The surface this binder covers is a mostly helical patch of a peroxidase-related enzyme from Hyphomicrobiales, where methionine, phenylalanine and other nonpolar side chains lie among charged ones, many of them acidic. The binder is a 74-residue minibinder that meets the patch with its first two helices. All structures and binding outcomes described here are computed predictions, not measurements.

Target sequence: MFWNKKKVTDEDVFRLVARSFYPFHDPTIAGLLKIAAHFDGGDRVKRAVISIRGFHSVSCLYSALCVMECAEAGLRTPDLDARIEAIVRAGLKDFMKPARSIYDDVATLFGKRVNEINGLLEICGGKSRAEGEGLLIMFTFDRVFGREEFMANPDATLPLAEAFTKAILELRIAFRNGLKR

Starting binder: MDDDVFLTMLFFVKALIIRIKKLKKDEGGDSKTVDNAIKFAIKFIIYQLKKNKGHSPEKSKKLIEVLNELMEIF

This is the structural model for those sequences.
Amino acid sequence: MFWNKKKVTDEDVFRLVARSFYPFHDPTIAGLLKIAAHFDGGDRVKRAVISIRGFHSVSCLYSALCVMECAEAGLRTPDLDARIEAIVRAGLKDFMKPARSIYDDVATLFGKRVNEINGLLEICGGKSRAEGEGLLIMFTFDRVFGREEFMANPDATLPLAEAFTKAILELRIAFRNGLKR
Amino acid sequence: MDDDVFLTMLFFVKALIIRIKKLKKDEGGDSKTVDNAIKFAIKFIIYQLKKNKGHSPEKSKKLIEVLNELMEIF
């Protein structure tokens, strides 16, 4: 075994999680921030709250999706989950350099994310992948914009839902290529 | 890829229909939230029908099934 070609390792997973961070967060966060004005009522405090929720919720979604890919590959352990968390936290800190003023609030919410990630994984349990992903998008939008608030602005949120769907699919393809040989 | 995107978006709207049914049952169907959810689902169906015009009878059939599920609310 050990003299043969190497199987997927934890380090392979860590590289993949780190490398996939920006490709996932760039389109989803940019899309969220573009439409935040439809939900803030012109209020600077509400806009900041939506932004904080956006960064936190997208990173929780990303973490859950990475954990799901590892679980499907038979690689999931508590240690792997903890390392994914650390990588996502570091990526988020780097990604949020232009938005440093809200980073501490986002980091505080992210510190509570175990319950959020477990909730997202539970939503997908026993469902087809597409069904689970559709529910994850709905749940994420409720978290960012307020429960059921996204439905009031379909012209803004339908293209955003499509962008989330594409980002989720691209992440799945990247993990399939990187983990399932 | 187009089929996977369509399927996930379809399930996103199906999840909304389930939510509408629950909201109508619990709130008696008069809330602004129920009205917004119905309008959202209709706009999604129209959006997808425009994108699928003349392309795929199977996708159009699935969208019609979603519309029928939405009409069961009434």

Residues numbered above 100 belong to the target, and all others named here belong to the binder. Each variant is made from the reference, the best design up to that point, and is compared with it.

What does Leu16Ile do in the first helix, where the leucine rests against the target's Met151? The variant ranks better and becomes the reference. Ile16 keeps Met151 and adds Met138 and Phe150, which suggests that branching nearer the backbone fits this nonpolar cluster more closely.

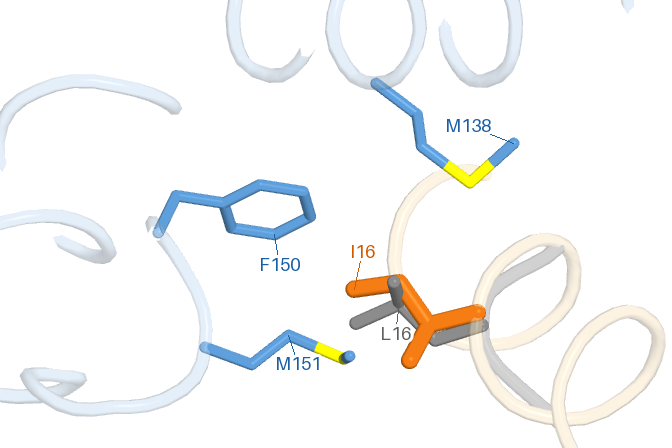
Leu16Ile beside Met138, Phe150 and Met151, with the old side chain gray, the new one orange and target residues blue. These views use one predicted model apiece and draw its polar contacts as dashes; a bond that most other predictions lack is treated as absent in the text.

How do Met9Lys, Phe12Leu and Phe44His fare together? Met9 touches Ala161 and Glu162; Phe12 sits among Gly134, Ile137, Met138, Phe141, Phe150 and Ala161; and Phe44, in the second helix, meets Leu158. The modelled interface deteriorates sharply. Lys9 forms a salt bridge with Glu162 while Lys51 loses its own, Leu12 keeps only Ile137 and Met138, and His44 stays on Leu158. Reduced nonpolar contact may be the cost, but no single mutation can be blamed.

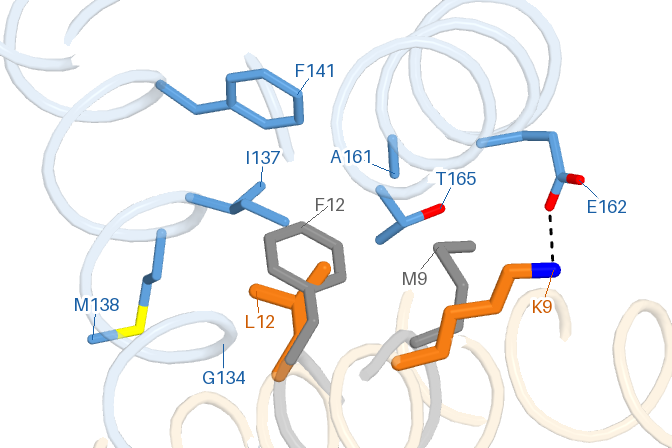
Phe12Leu and Met9Lys, with target residues including Ile137, Met138 and Glu162.

What if Phe12Leu comes with Ile16Trp and Leu23Phe? Phe12 and Ile16 share Met138 and Phe150, while Leu23, further along the first helix, has no regular partner. This variant ranks worse. Leu12 loses both target phenylalanines and Ala161, Trp16 trades Phe150 for Asp142 and Arg147, and Phe23 grazes Arg147. The bulky tryptophan may be spilling toward the charged edge of the patch.

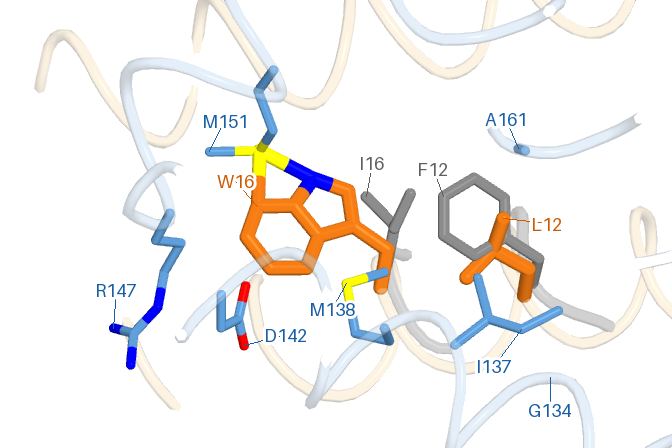
Phe12Leu and Ile16Trp near Met138, Asp142, Arg147 and Met151.

And Phe12Leu alone, replacing the ring that reaches Phe141 and Phe150? The ranking is essentially unchanged, and the reference keeps Phe12. Leucine holds Gly134, Ile137 and Met138, while Lys39 picks up Pro154 and a hydrogen bond to the Ala152 backbone. A smaller nonpolar residue seems adequate, so the two preceding setbacks probably involve the accompanying mutations.

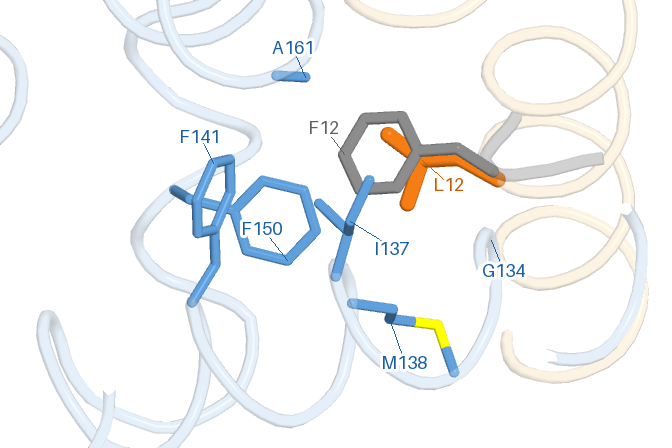
Phe12Leu among Ile137, Met138, Phe141 and Phe150.

Does Ile20Leu matter, at a first-helix position that only brushes Met151? It ranks worse, so Ile20 stays. Leu20 makes no consistent contact with the target, and so small a difference does not readily explain the result.

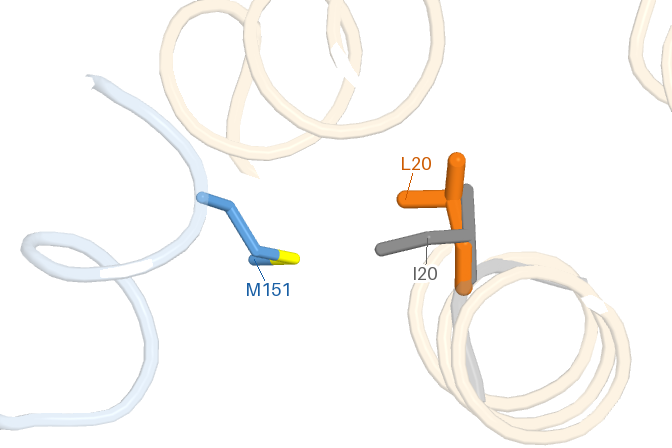
Ile20Leu beside the target's Met151.

What comes of Val5Met, early in the first helix, where valine lies against Thr165 and Lys166? The variant ranks about level with the reference and is not adopted. Methionine keeps both partners and also reaches Glu162 and Leu169, so wider contact does not necessarily bring a predicted gain.

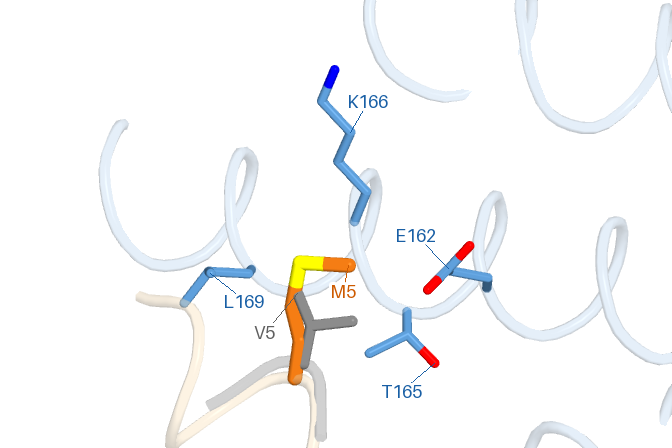
Val5Met with Glu162, Thr165, Lys166 and Leu169.

How does Phe12Lys play out, given that the ring lies among Ile137, Met138, Phe141 and Phe150? It ranks far worse, and the binder can no longer be placed reliably on the target. The likely reason is the cost of burying a charge among nonpolar side chains.

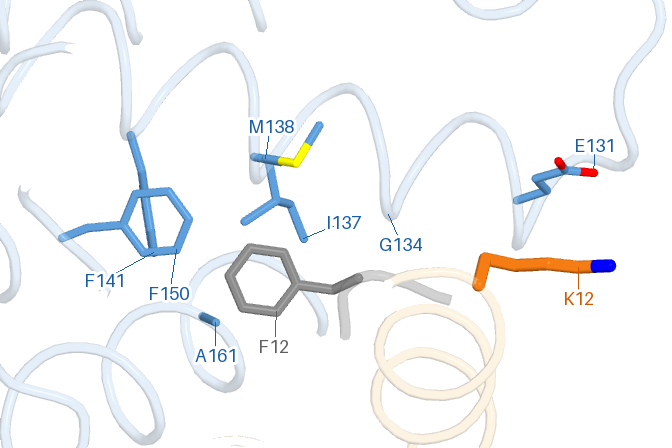
Phe12Lys laid onto the earlier pose, near Ile137, Met138, Phe141 and Phe150.

What happens with Thr8Tyr, Phe11Asn and Thr33Arg? In the first helix, Thr8 hydrogen-bonds to Glu133 and touches Thr165, and Phe11 covers Ala130 and Glu131; in the second, Thr33 meets Glu148. The modelled interface deteriorates greatly. Tyr8 hydrogen-bonds to Glu133 and Arg172, Asn11 keeps the same neighbours, and Arg33 approaches the similarly charged Arg147. Val5 loses Thr165 and Phe12 loses Phe141. Crowding, lost nonpolar surface and repulsion could each contribute.

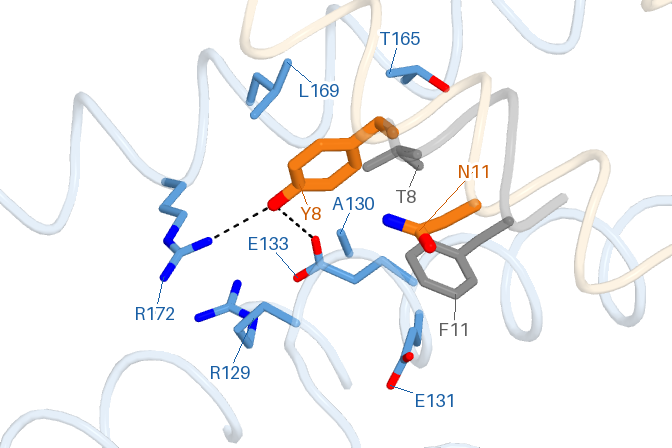
Thr8Tyr and Phe11Asn near Ala130, Glu131, Glu133 and Arg172.

What about Val5Phe, at the position next to Thr165 and Lys166? This ranks far worse, with no dependable binding arrangement predicted. Since flexible methionine is tolerated here, the rigid ring probably cannot bend away from the target helix.

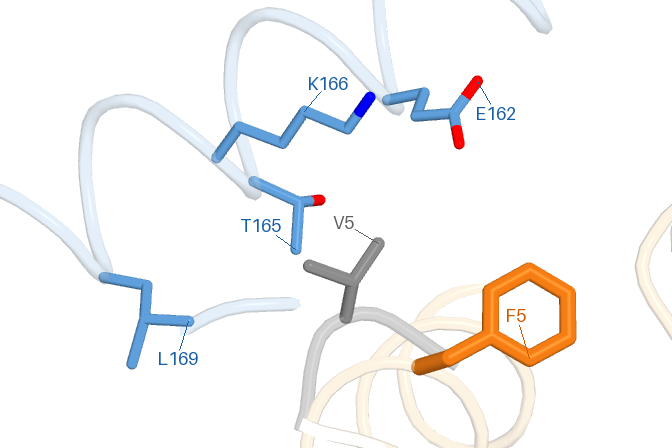
Val5Phe laid onto the earlier pose, beside Glu162, Thr165, Lys166 and Leu169.

How does Met9Tyr compare, replacing the methionine that lies on Ala161 and Glu162? The modelled interface deteriorates. Tyr9 keeps those partners, adds Leu158 and Thr165, and hydrogen-bonds to the Leu158 backbone, but Val5 loses Thr165. The ring may gain its contacts at a neighbour's expense.

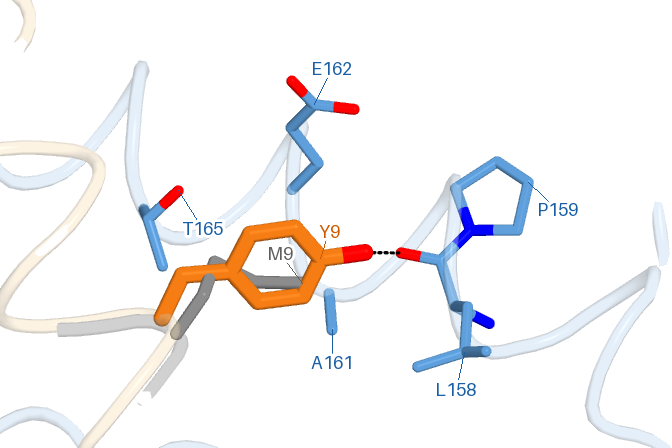
Met9Tyr with Leu158, Ala161, Glu162 and Thr165.

What follows from Val5Glu, Arg19Gln and Phe44Met? Val5 touches Thr165 and Lys166, and Phe44 touches Leu158. Arg19, in the first helix, lies on Met138 near Arg147 and forms a salt bridge with Asp142. The combination ranks far worse. Glu5 exchanges Thr165 for Leu169, Gln19 hydrogen-bonds to Arg147, Met44 keeps Leu158, and Phe12 loses Phe150. The missing Asp142 salt bridge is one plausible cause, though it is not tested alone.

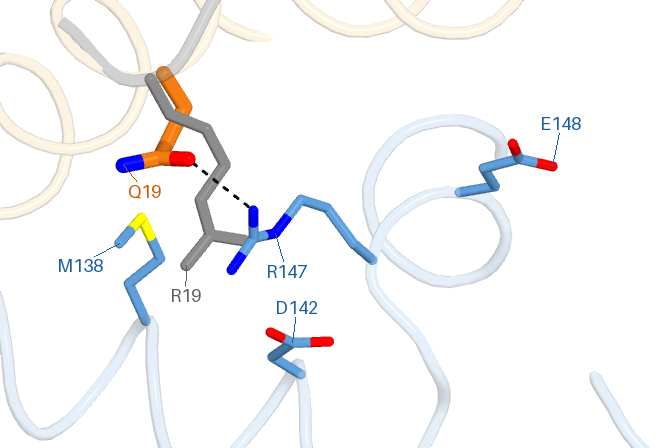
Arg19Gln with Met138, Asp142, Arg147 and Glu148.

Where do Thr8Val, Phe40Tyr and Lys53Pro lead? Thr8 meets Glu133 and Thr165; Phe40, in the second helix, lies against Phe150, Met151, Pro154 and Leu158; and Lys53 is a loop residue without a lasting target partner. The modelled interface improves, and all three mutations enter the reference. Val8 gives up the Glu133 hydrogen bond but adds Ala130. Tyr40 keeps the ring's contacts and hydrogen-bonds to Thr157, while Pro53 remains outside the interface. Either interface change could help, as could a stiffer loop.

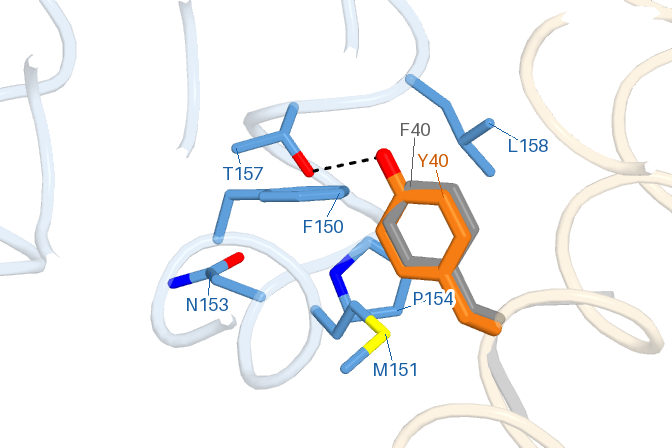
Phe40Tyr among Phe150, Met151, Pro154, Thr157 and Leu158.

What is the effect of Phe12Tyr, Ile16Thr and Lys43Glu? Phe12 and Ile16 occupy the cluster around Met138 and Phe150, and Lys43, in the second helix, touches Pro154 and pairs with Asp155. The variant ranks far worse. The binder shifts, Tyr12 loses Phe150, Thr16 retains only Met151, and Glu43 disengages. Hydroxyl groups in the nonpolar cluster and an acid near Asp155 may both be unfavourable.

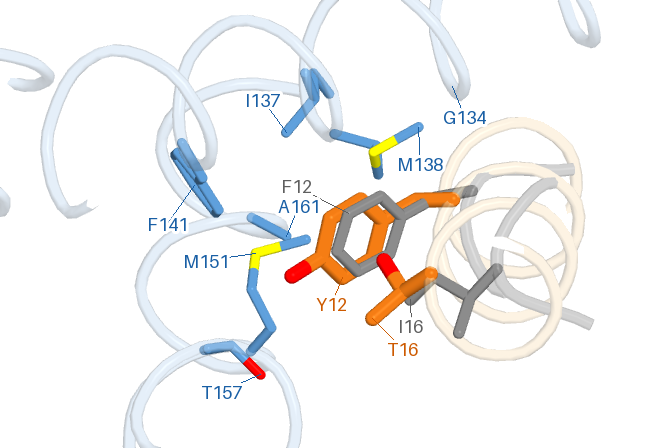
Phe12Tyr and Ile16Thr near Ile137, Met138, Phe141 and Met151.

How do Val5Thr, Thr33Lys and Gln48Leu turn out? Val5 now touches Thr165 and Leu169, Thr33 meets Glu148, and Gln48, in the second helix, has no persistent target contact. Together they rank better and are carried forward. Thr5 keeps only Thr165, Lys33 just skims Glu148, and Leu48 stays off the target. The contacts do not explain the gain, although lysine and leucine both suit helices and might steady the binder.

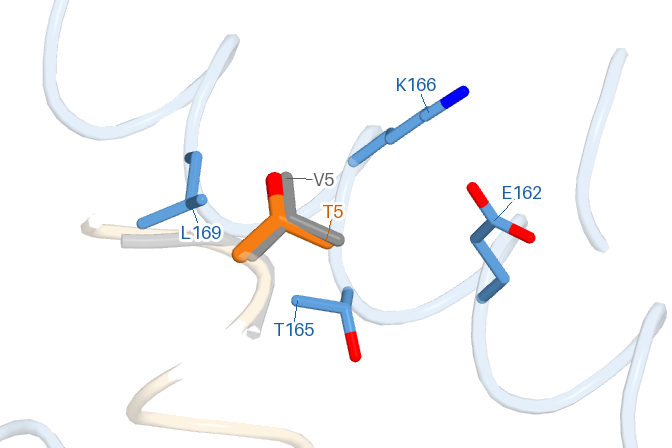
Val5Thr with Glu162, Thr165, Lys166 and Leu169.

What do Met1Val, Arg19Lys and Lys33Arg change? Met1, at the binder's tip, touches Glu162; Arg19 now forms salt bridges with Asp142 and Glu148; and Lys33 lightly contacts Glu148. The result ranks worse. Val1 hardly reaches Glu162, Lys19 keeps both bridges, Arg33 adds one to Glu148, and Ile16 loses Met138. Extra charge pairing may not make up for looser packing.

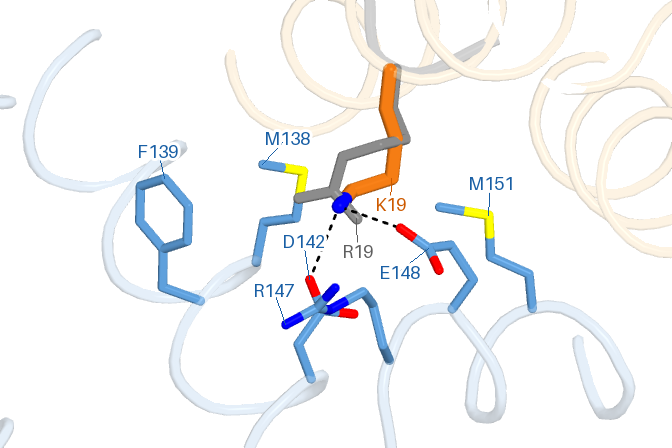
Arg19Lys near Met138, Asp142, Glu148 and Met151.

Suppose Arg19Lys comes with Met9Ile and Ile16Lys instead? Met9 lies on Ala161 and Glu162, Ile16 lies on Met138, Phe150 and Met151, and Arg19 pairs with Asp142 and Glu148. The modelled interface deteriorates severely, leaving the binder's position uncertain. A buried charge at position 16 is a reasonable suspect, by analogy with Phe12Lys, but the mutations are not separated.

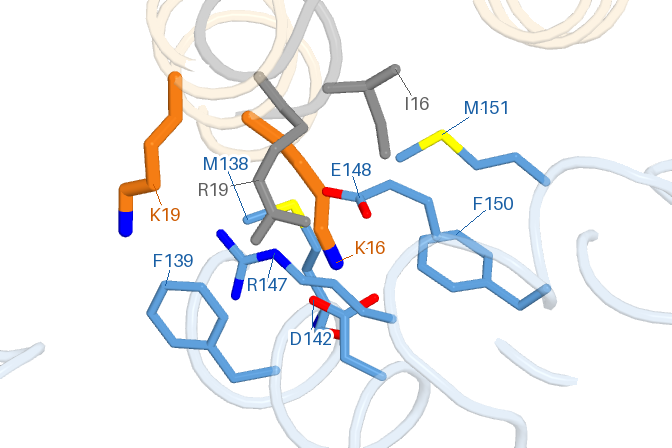
Arg19Lys and Ile16Lys laid onto the earlier pose, near Met138, Asp142, Phe150 and Met151.

What does Tyr47Glu do in the second helix, where tyrosine rests on Leu158 and Pro159 and hydrogen-bonds to Glu162? It ranks far worse, and no trustworthy placement emerges. Removing the ring and setting a negative charge near Glu162 probably both hurt.

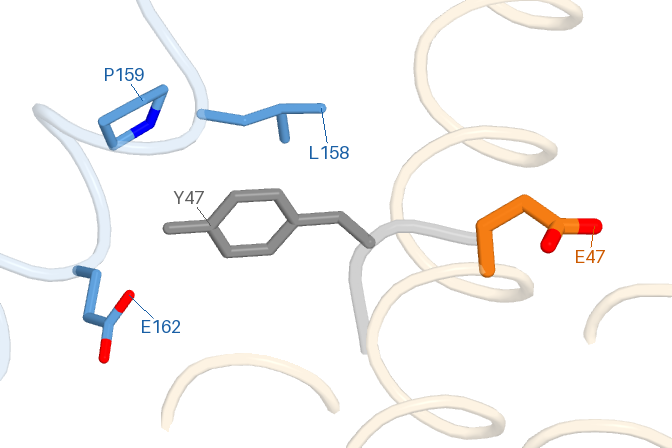
Tyr47Glu laid onto the earlier pose, beside Leu158, Pro159 and Glu162.

Which design comes out best overall? It is the one carrying Val5Thr, Thr8Val, Leu16Ile, Thr33Lys, Phe40Tyr, Gln48Leu and Lys53Pro. It ranks far better than the start, and its interface is predicted with confidence.

Final binder: MDDDTFLVMLFFVKAIIIRIKKLKKDEGGDSKKVDNAIKYAIKFIIYLLKKNPGHSPEKSKKLIEVLNELMEIF

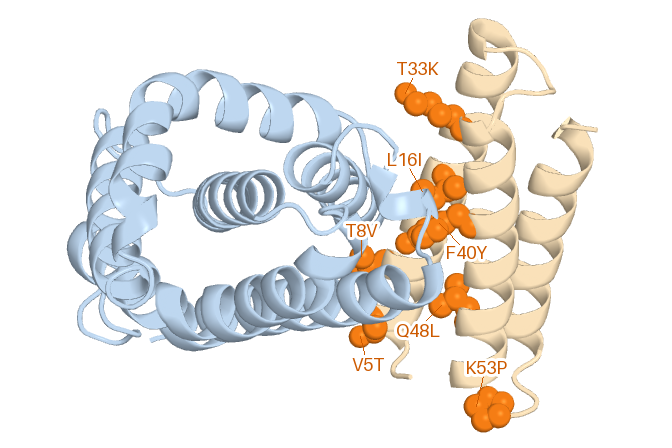
The final complex, with the target pale blue, the binder pale orange and side chains that differ from the start as orange spheres.

So what does this target want from a binder? The predictions favour nonpolar side chains at binder positions 12 and 16, facing the cluster around Met138 and Phe150. Phenylalanine or leucine serves at 12, and isoleucine at 16 is the only gain traced to a single mutation. On the second helix, the best design lays Tyr40, Phe44 and Tyr47 around Leu158, with the tyrosines hydrogen-bonding to Thr157 and Glu162. At the edges, Arg19 pairs with Asp142 and Glu148, and Lys51 with Glu162. Compact residues at 5 and 8, methionine at 9 and isoleucine at 20 complete the favoured pattern, with methionine also tolerated at 5. The choices at 8, 19, 40 and 44 rest only on combined mutations, and position 51 is never varied.

The predictions argue against lysine at 12, glutamate at 47, phenylalanine at 5 and tyrosine at 9, and less directly against polar or oversized residues at 16. Added hydrogen bonds and salt bridges are no guarantee of a better ranking, and seem most useful when the existing nonpolar packing survives.